# Side-chain swaps in a minibinder against an Acidobacteriota kinase-domain protein

A phenylalanine near the end of a helix was the only aromatic residue at this site, set among alanines, valines and the neighboring loops. It belonged to the target, a pyridoxamine kinase/phosphomethylpyrimidine kinase domain-containing protein from an Acidobacteriota bacterium.

Target sequence: MDQQQALPNRPVVLTIAGLDPSGGAGIVADIKTISAFGCFPAAALTSVTYQNTTGVFGAEHQSAETLRSQVVPIITDLNVVAAESGMLPTAEIVAEVARLFGESNLPAPVVDPVMV

Starting minibinder, 90 residues: SAYRAKIKQIKPNDNLVIIIVVAIDLDGNPDKNFAVIAIKKDGKTYTYQVPLSDTQAIADIIKKYVDKPDVTVVPDEDDGNGVDLIVKIN

Predicted starting complex, target first:
């Protein structure tokens, strides 16, 4: 039985973003940045893109259900201390992000209830 | 088109969470900007999507869930990017 998630004391930062397979942006770039700050990266994929340094040739955007299925196991198991989003590919994904922040203990900016 | 999002959280009380996501169209078309309002009240979540320009609809949605329905939603002209909202719940 694998014990691959045995890092519970490191702060976990969740990135919700697309995959840029060239590694220049998206979850790959975010993982590198999160790791460079000494945090443990977790990722939830919103889109698979087909791109290189010269352009974007296509994408397969993920459903709200697929995003939720990735995020919920992460937040129920790991101590997520911060969450960030990259570019969100569809209105469906924007709505699911809103639901996840509303339903979960994901960190979000807390603002004065008389002003937002 | 893809979006940049700004997430706002309001917790008027222990049983009510309001999330407003302001979605900005990255192609720069303001008619495609929208807001998603996700409200968790008494363990149940409700989700609404409206054009960002329809600030009265945003206010009217929030009024359904707060105890004192004096809710104001206006554009935030001082946000630096020019596309955001000020939400006041009195």
């Amino acid at each position: 039985m694998d014990q691959q998630q045995a890092l519970p004391n490191r702060p976990v930062v969740l990135t919700i973003a697309g995959l840029d397979p060239s590694g220049g942006a998206g979850i790959v770039a975010d993982i590198k940045t999160i790791s460079a700050f000494g945090c443990f990266p977790a990722a939830a994929l919103t889109s698979v893109t087909y791109q290189n340094t010269t352009g974007v040739f296509g994408a397969e955007h993920q459903s709200a259900e697929t995003l939720r299925s990735q995020v919920v196991p992460i937040i129920t198991d790991l101590n997520v201390v911060a969450a960030e989003s990259g570019m969100l590919p569809t209105a469906e994904i924007v709505a699911e992000v809103a639901r996840l922040f509303g339903e979960s203990n994901l960190p979000a900016p807390v603002v004065d209830p008389v002003m937002v | 088109s893809a979006y940049r999002a700004k997430i706002k959280q309001i917790k008027p009380n222990d049983n009510l969470v309001i999330i407003i996501v302001v979605a900005i169209d990255l192609d720069g078309n303001p008619d495609k900007n929208f807001a998603v309002i996700a409200i968790k009240k008494d363990g149940k979540t409700y989700t609404y999507q409206v054009p960002l320009s329809d600030t009265q609809a945003i206010a009217d949605i929030i009024k359904k869930y707060v105890d004192k329905p004096d809710v104001t939603v206006v554009p935030d002209e001082d946000d630096g990017n020019g596309v955001d909202l000020i939400v006041k719940i009195n």

Every structure and effect described here came from computational prediction, and none was measured.

In the starting model, the binder's strands lay across the target helix running from Ala91 to Glu103, and its first strand also met the target loop around Leu88. A script chose each swap and applied it to the template, meaning the best design so far. All swaps were in the binder.

## 1. Ile89→Met

Ile89→Met was predicted to be affinity-neutral, and the template was kept. This loop isoleucine had only grazed target Pro113 and Val114, and the more flexible methionine grazed Val114 alone. Elsewhere, binder Ile19 lost contact with target Ala98 and Gly102 at no evident cost. Position 89 seemed too peripheral for the exchange to matter.

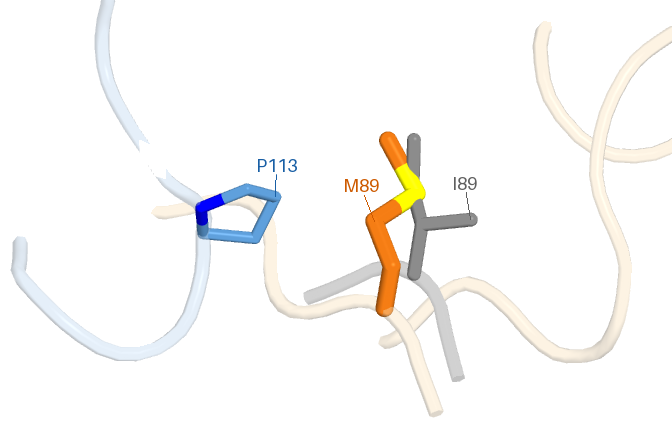
Ile89→Met near target Pro113, with the old binder laid onto the new pose, the old side chain in gray, the new one in orange and the target in blue. Dashes in these pictures mark polar contacts in a single prediction; the text counts only contacts that most of the models share.

## 2. Val36→Phe

For Val36→Phe, the computed binding verdict was unfavorable, and the swap was dropped. Valine on the third strand had rested against target Ala95 and Ala98, and phenylalanine met the same pair, while binder Ile7 picked up target Val97 and Pro109. The ring found no new partner, and its bulk may have fitted poorly against this flat stretch of helix.

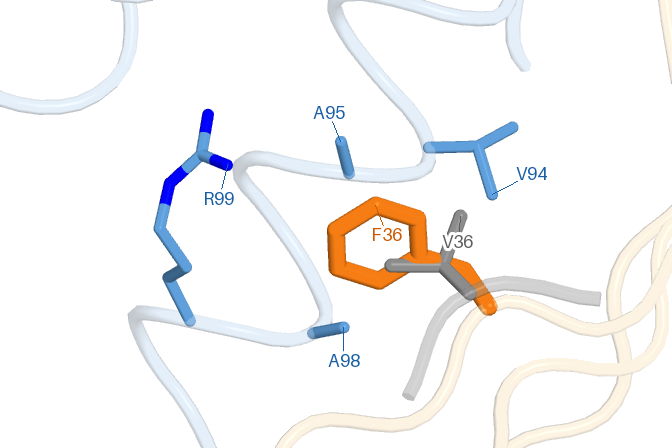
Val36→Phe facing target Val94, Ala95, Ala98 and Arg99.

## 3. Ile19→Met

Ile19→Met was expected to impair binding severely and was not kept. From the second strand, isoleucine had covered target Ala98, Phe101 and Gly102. The mutant could not be placed reliably, so its contacts were unknown. Methionine is also hydrophobic, which suggested that isoleucine's compact, branched shape or its preference for strands mattered here.

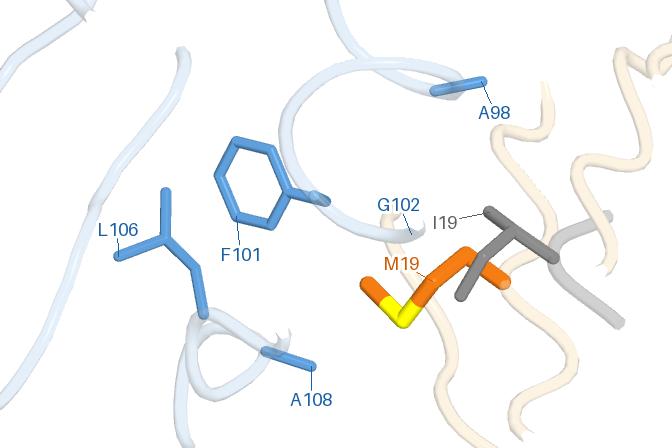
Ile19→Met with target Ala98, Phe101, Gly102, Leu106 and Ala108.

## 4. Tyr3→Lys

Carrying Tyr3→Lys, the binder was predicted to bind far worse than the template, which stayed in place. Tyrosine on the first strand had made a backbone-to-backbone hydrogen bond with target Leu88 and lain against Thr90 and Val94. The mutant had no dependable bound arrangement. A flexible, charged chain was probably a poor substitute for a ring over this largely nonpolar patch.

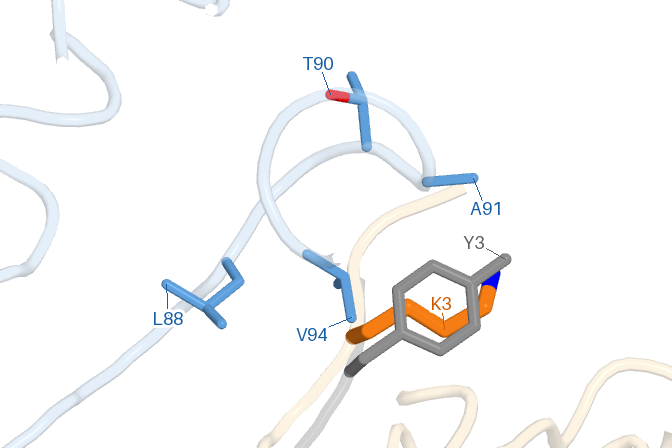
Tyr3→Lys beside target Leu88, Thr90, Ala91 and Val94.

## 5. Phe34→Trp

Phe34→Trp was computed to be strongly affinity-reducing and was discarded. The third-strand phenylalanine had sat on target Ala91 and Val94, at the start of the helix. With tryptophan, the binder's position became uncertain. Both residues are aromatic, so the larger double ring may simply have needed more room than the helix left.

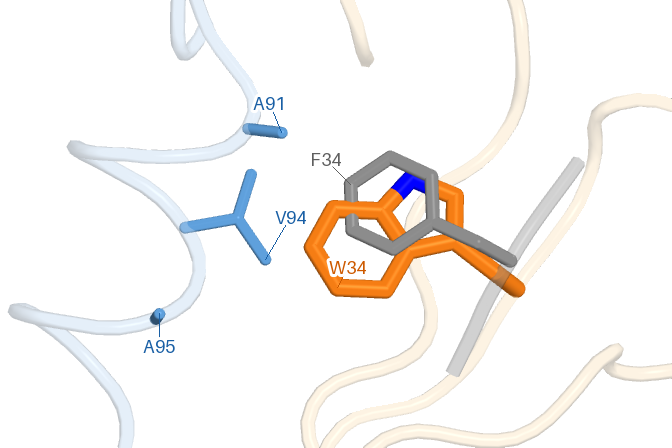
Phe34→Trp against target Ala91, Val94 and Ala95.

## 6. Ala2→Leu

The modelled binding verdict on Ala2→Leu was unfavorable, so alanine stayed. In the binder's N-terminal loop, alanine had only brushed target Leu88 and Pro89, whereas leucine settled against Pro89. That closer contact did not explain the loss. One possibility was that added bulk hindered the adjoining strand's approach to the target loop.

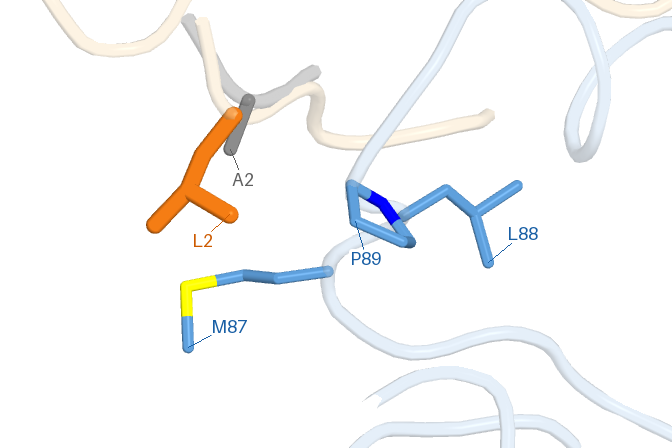
Ala2→Leu next to target Met87, Leu88 and Pro89.

## 7. Ala5→Tyr

By prediction, Ala5→Tyr probably impaired binding, and it was left out. Alanine on the first strand had made only faint contact with target Leu88. The mutant's placement was too doubtful to assign contacts, but a large ring could plausibly have crowded the gap between this strand and the target loop.

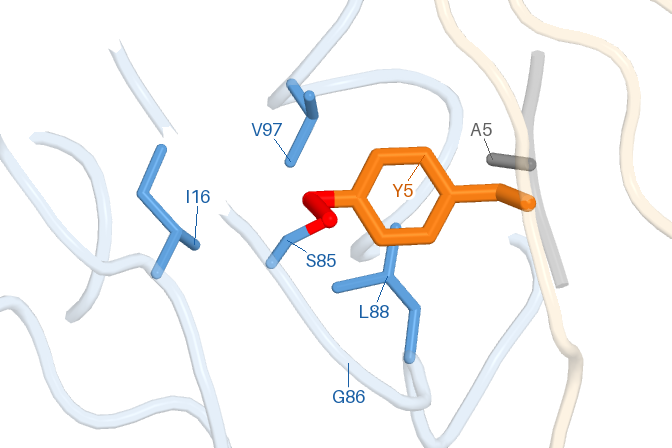
Ala5→Tyr among target Ile16, Ser85, Gly86, Leu88 and Val97.

## 8. Tyr3→Phe

With Tyr3→Phe, the binder was expected to bind much like the template, which kept its tyrosine. Phenylalanine preserved both the backbone hydrogen bond to target Leu88 and the contacts with Thr90 and Val94. Read alongside the lysine mutant, this suggested that the ring was the useful part of the side chain and the hydroxyl was dispensable.

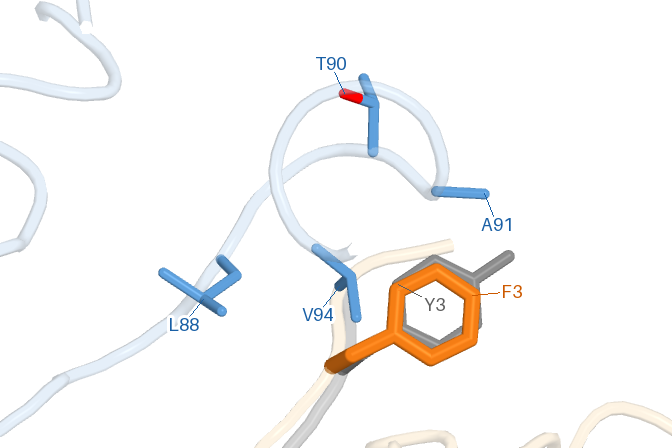
Tyr3→Phe beside target Leu88, Thr90, Ala91 and Val94.

## 9. Ile86→Leu

The computed annotation for Ile86→Leu was affinity-neutral, leaving the template unchanged. Isoleucine on the sixth strand had leaned on target Met115, while leucine held no consistent contact with the target. Binder Ile19 also parted from target Ala98. Neither contact appeared to be essential.

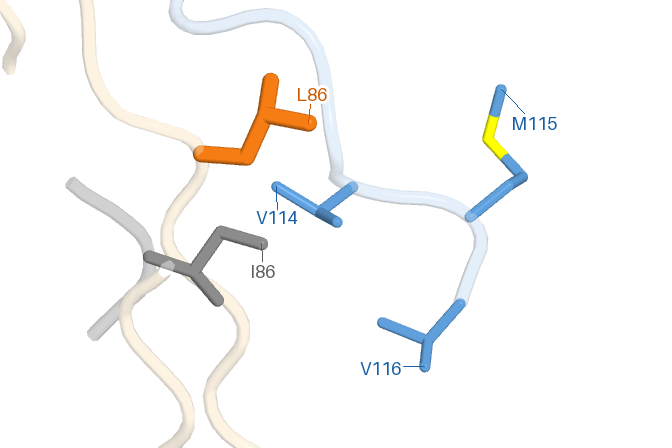
Ile86→Leu near target Val114, Met115 and Val116.

## 10. Lys88→Trp

For Lys88→Trp, the predicted binding verdict was neutral, and the swap was not adopted. The sixth-strand lysine had skimmed target Val114 and Met115, and tryptophan formed no lasting contact at all. A large hydrophobic group usually helps by being buried, and the end of the target chain apparently offered it no pocket.

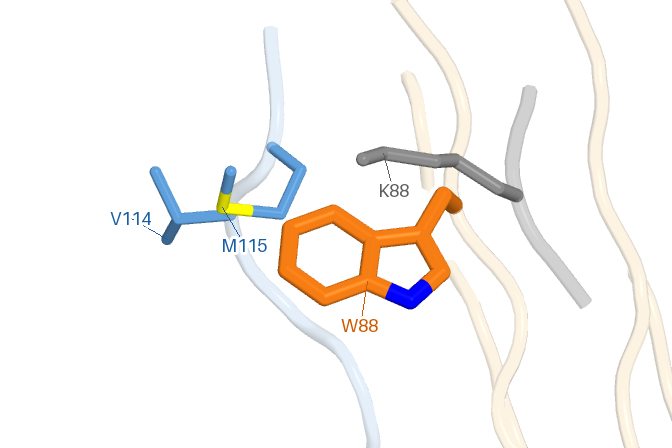
Lys88→Trp near target Val114 and Met115.

## 11. Val87→Ile

Val87→Ile probably made no difference to modelled binding, so valine remained. Both side chains, on the sixth strand, lay at the very fringe of target Val114, Met115 and Val116. The swap added a carbon while preserving a branched, nonpolar, strand-favoring residue, consistent with the unchanged contacts.

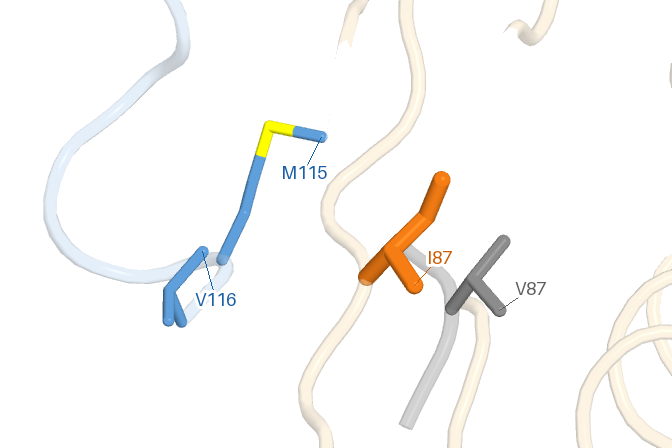
Val87→Ile alongside target Met115 and Val116.

## 12. Ile7→Met

Carrying Ile7→Met, the binder was computed to bind worse than the template, and the mutant was set aside. Isoleucine on the first strand had pressed against target Phe101. Methionine kept that partner and reached Pro109 too, so the contacts alone did not account for the decline. Its greater flexibility may have cost more than the extra reach returned.

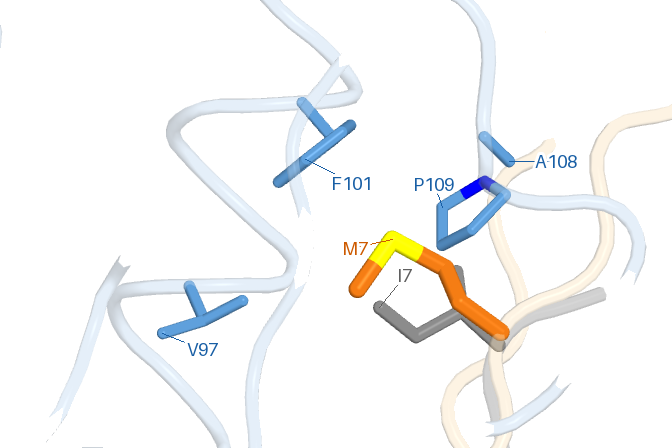
Ile7→Met with target Val97, Phe101, Ala108 and Pro109.

## 13. Val87→Gln

Val87→Gln was predicted to be affinity-reducing and was rejected. Valine's glancing contacts with target Val114, Met115 and Val116 gave way to no persistent contact, although binder Ile7 gained target Pro109. Since isoleucine had been tolerated here, polar glutamine, which lacks a branch near the backbone, may have supported the binder's own sixth strand less well.

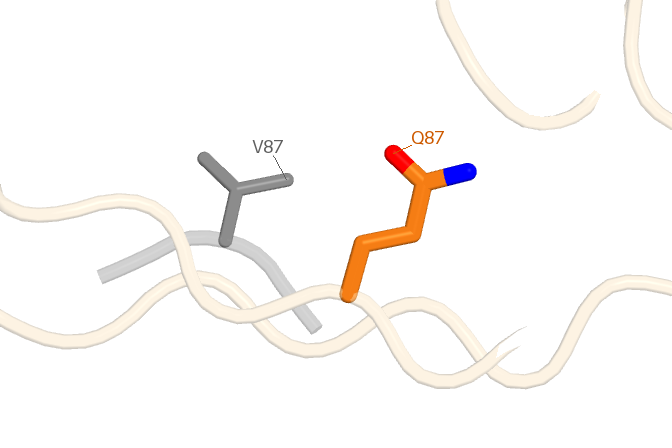
Val87→Gln with the old binder laid onto the new pose and no target residue near enough to draw.

## 14. Ile19→Arg

The computed binding verdict on Ile19→Arg was strongly unfavorable, and isoleucine was retained. It had contacted target Ala98, Phe101 and Gly102, whereas the arginine mutant yielded no trustworthy complex. A charge would suit that nonpolar surface poorly, but uncharged methionine had also fared badly, pointing to length or lost branching as a shared problem.

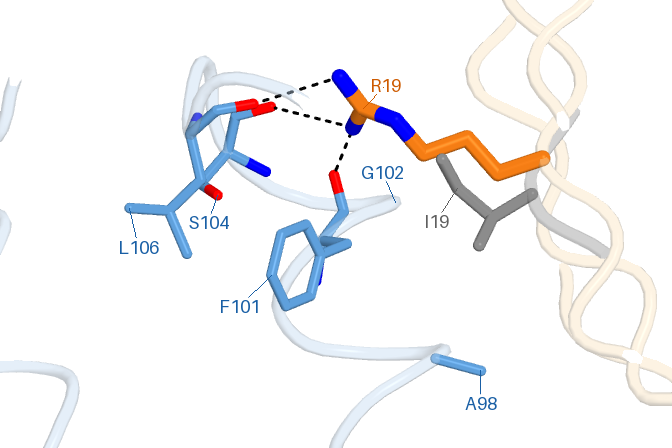
Ile19→Arg with target Ala98, Phe101, Gly102, Ser104 and Leu106.

## 15. Ala2→Gly

Ala2→Gly was expected to improve binding, and this mutant became the template. Alanine had lightly met target Leu88 and Pro89, and glycine extended this slight contact to Met87. So small a change hardly explained the gain. Given the loss with leucine, less bulk or a freer backbone may have helped the binder's N-terminus settle along the target loop.

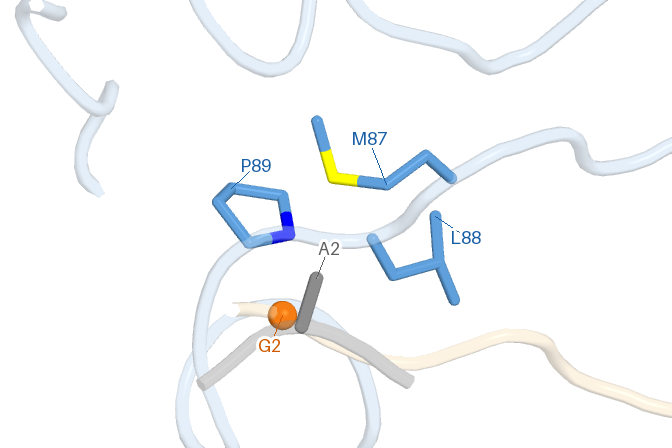
Ala2→Gly next to target Met87, Leu88 and Pro89.

## 16. Ile19→Met

Carrying Ile19→Met on top of Gly2, the binder was predicted to bind far worse than the template, so the swap was dropped again. This time the contacts could be read: methionine kept target Phe101 but traded Ala98 and Gly102 for Ala108. The longer chain seemed to shift from the helix toward the following loop, supporting the idea that shape mattered here.

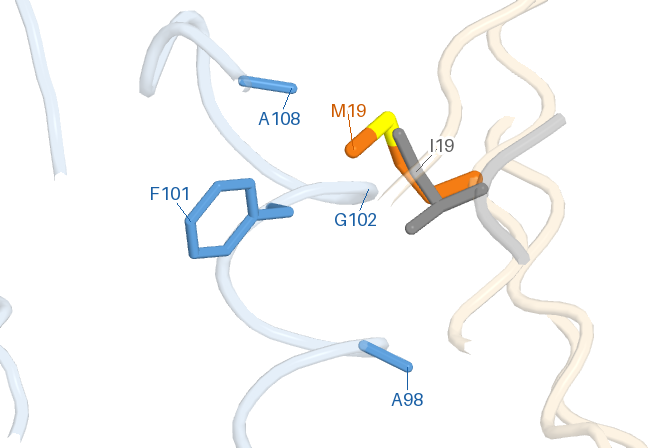
Ile19→Met with target Ala98, Phe101, Gly102 and Ala108.

## 17. Thr45→Leu

Thr45→Leu was modelled as affinity-enhancing and joined Gly2 in the template. The fourth-strand threonine had hydrogen-bonded to target Glu103 in the starting design, but merely rested against it in the Gly2 template. Leucine spanned target Arg99, Gly102 and Glu103. Arginine and glutamate have nonpolar stems beneath their charged tips, and these probably formed a shallow seat for leucine around the space left by glycine.

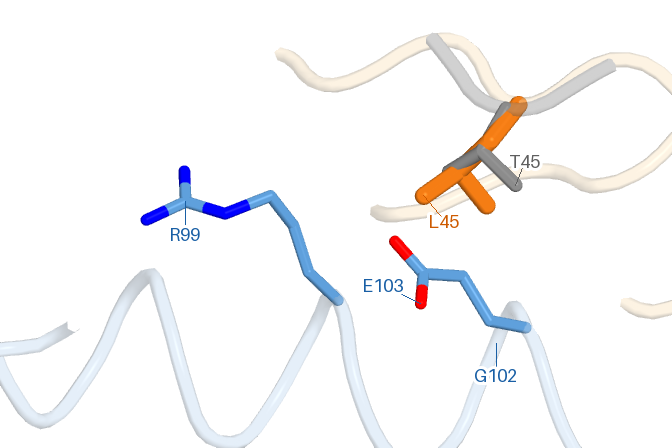
Thr45→Leu against target Arg99, Gly102 and Glu103.

## 18. Ala5→Leu

For Ala5→Leu, the predicted binding verdict was strongly unfavorable, and the template stood. By now, alanine contacted target Leu88 and shared a backbone hydrogen bond with Gly86. Leucine kept Leu88 and reached Val94 but lost that bond. Binder Gln9 also separated from target Ala108, and binder Val21 from target Val94. As suspected for tyrosine, the larger side chain probably wedged the first strand away.

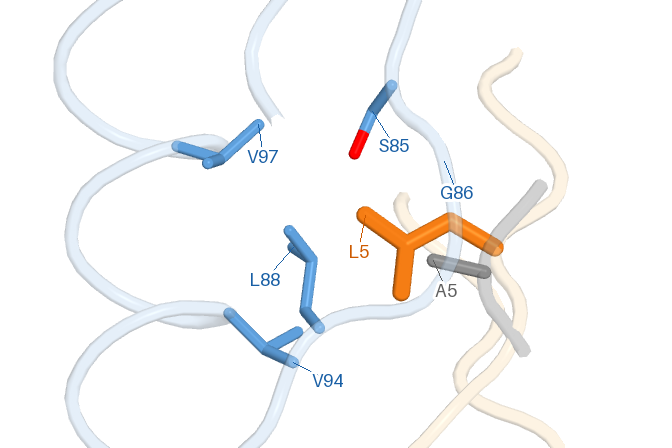
Ala5→Leu among target Ser85, Gly86, Leu88, Val94 and Val97.

## The final design

The best design carried Ala2→Gly + Thr45→Leu and was predicted to bind far better than the starting minibinder, with a confidently modelled interface.

Final sequence: SGYRAKIKQIKPNDNLVIIIVVAIDLDGNPDKNFAVIAIKKDGKLYTYQVPLSDTQAIADIIKKYVDKPDVTVVPDEDDGNGVDLIVKIN

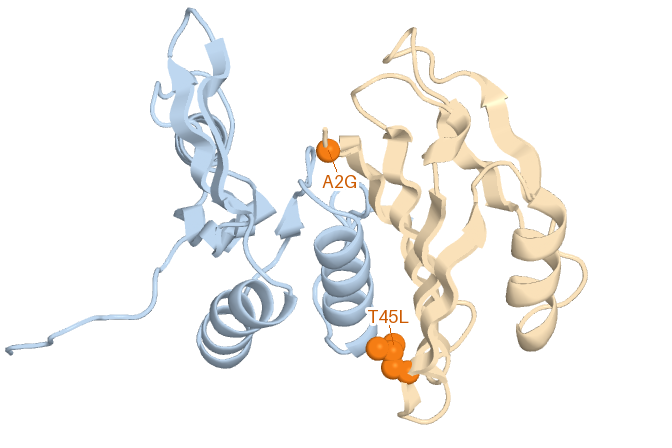
The whole final complex, with the target in pale blue, the binder in pale orange and the Ala2→Gly + Thr45→Leu swaps as orange spheres.

## What the predictions favored

The predictions favored a close-fitting nonpolar sheet over the target helix. Binder Ile7 and Ile19 met target Phe101, while binder Val21, Ala23, Phe34, Val36 and Ala38 together covered target Ala91, Val94, Ala95 and Ala98. Among the residues tried, compact branched ones did best at binder positions 7, 19 and 36, and phenylalanine at 34. At the helix end, leucine was preferred to threonine at 45, near where binder Lys40 hydrogen-bonded to the backbone of target Glu103.

Along the target loop, binder positions 3 and 5 made backbone hydrogen bonds to target Leu88 and Gly86, respectively. The favored pattern was glycine at 2, tyrosine or phenylalanine at 3, and a small alanine at 5. Binder positions 86 to 89 offered no gain, though 87 did better with a branched nonpolar residue than with glutamine.

The swaps to avoid, by these predictions, put extra bulk at binder positions 2, 5, 34 or 36, flexible methionine at 7 or 19, or a long, positively charged side chain at 3 or 19.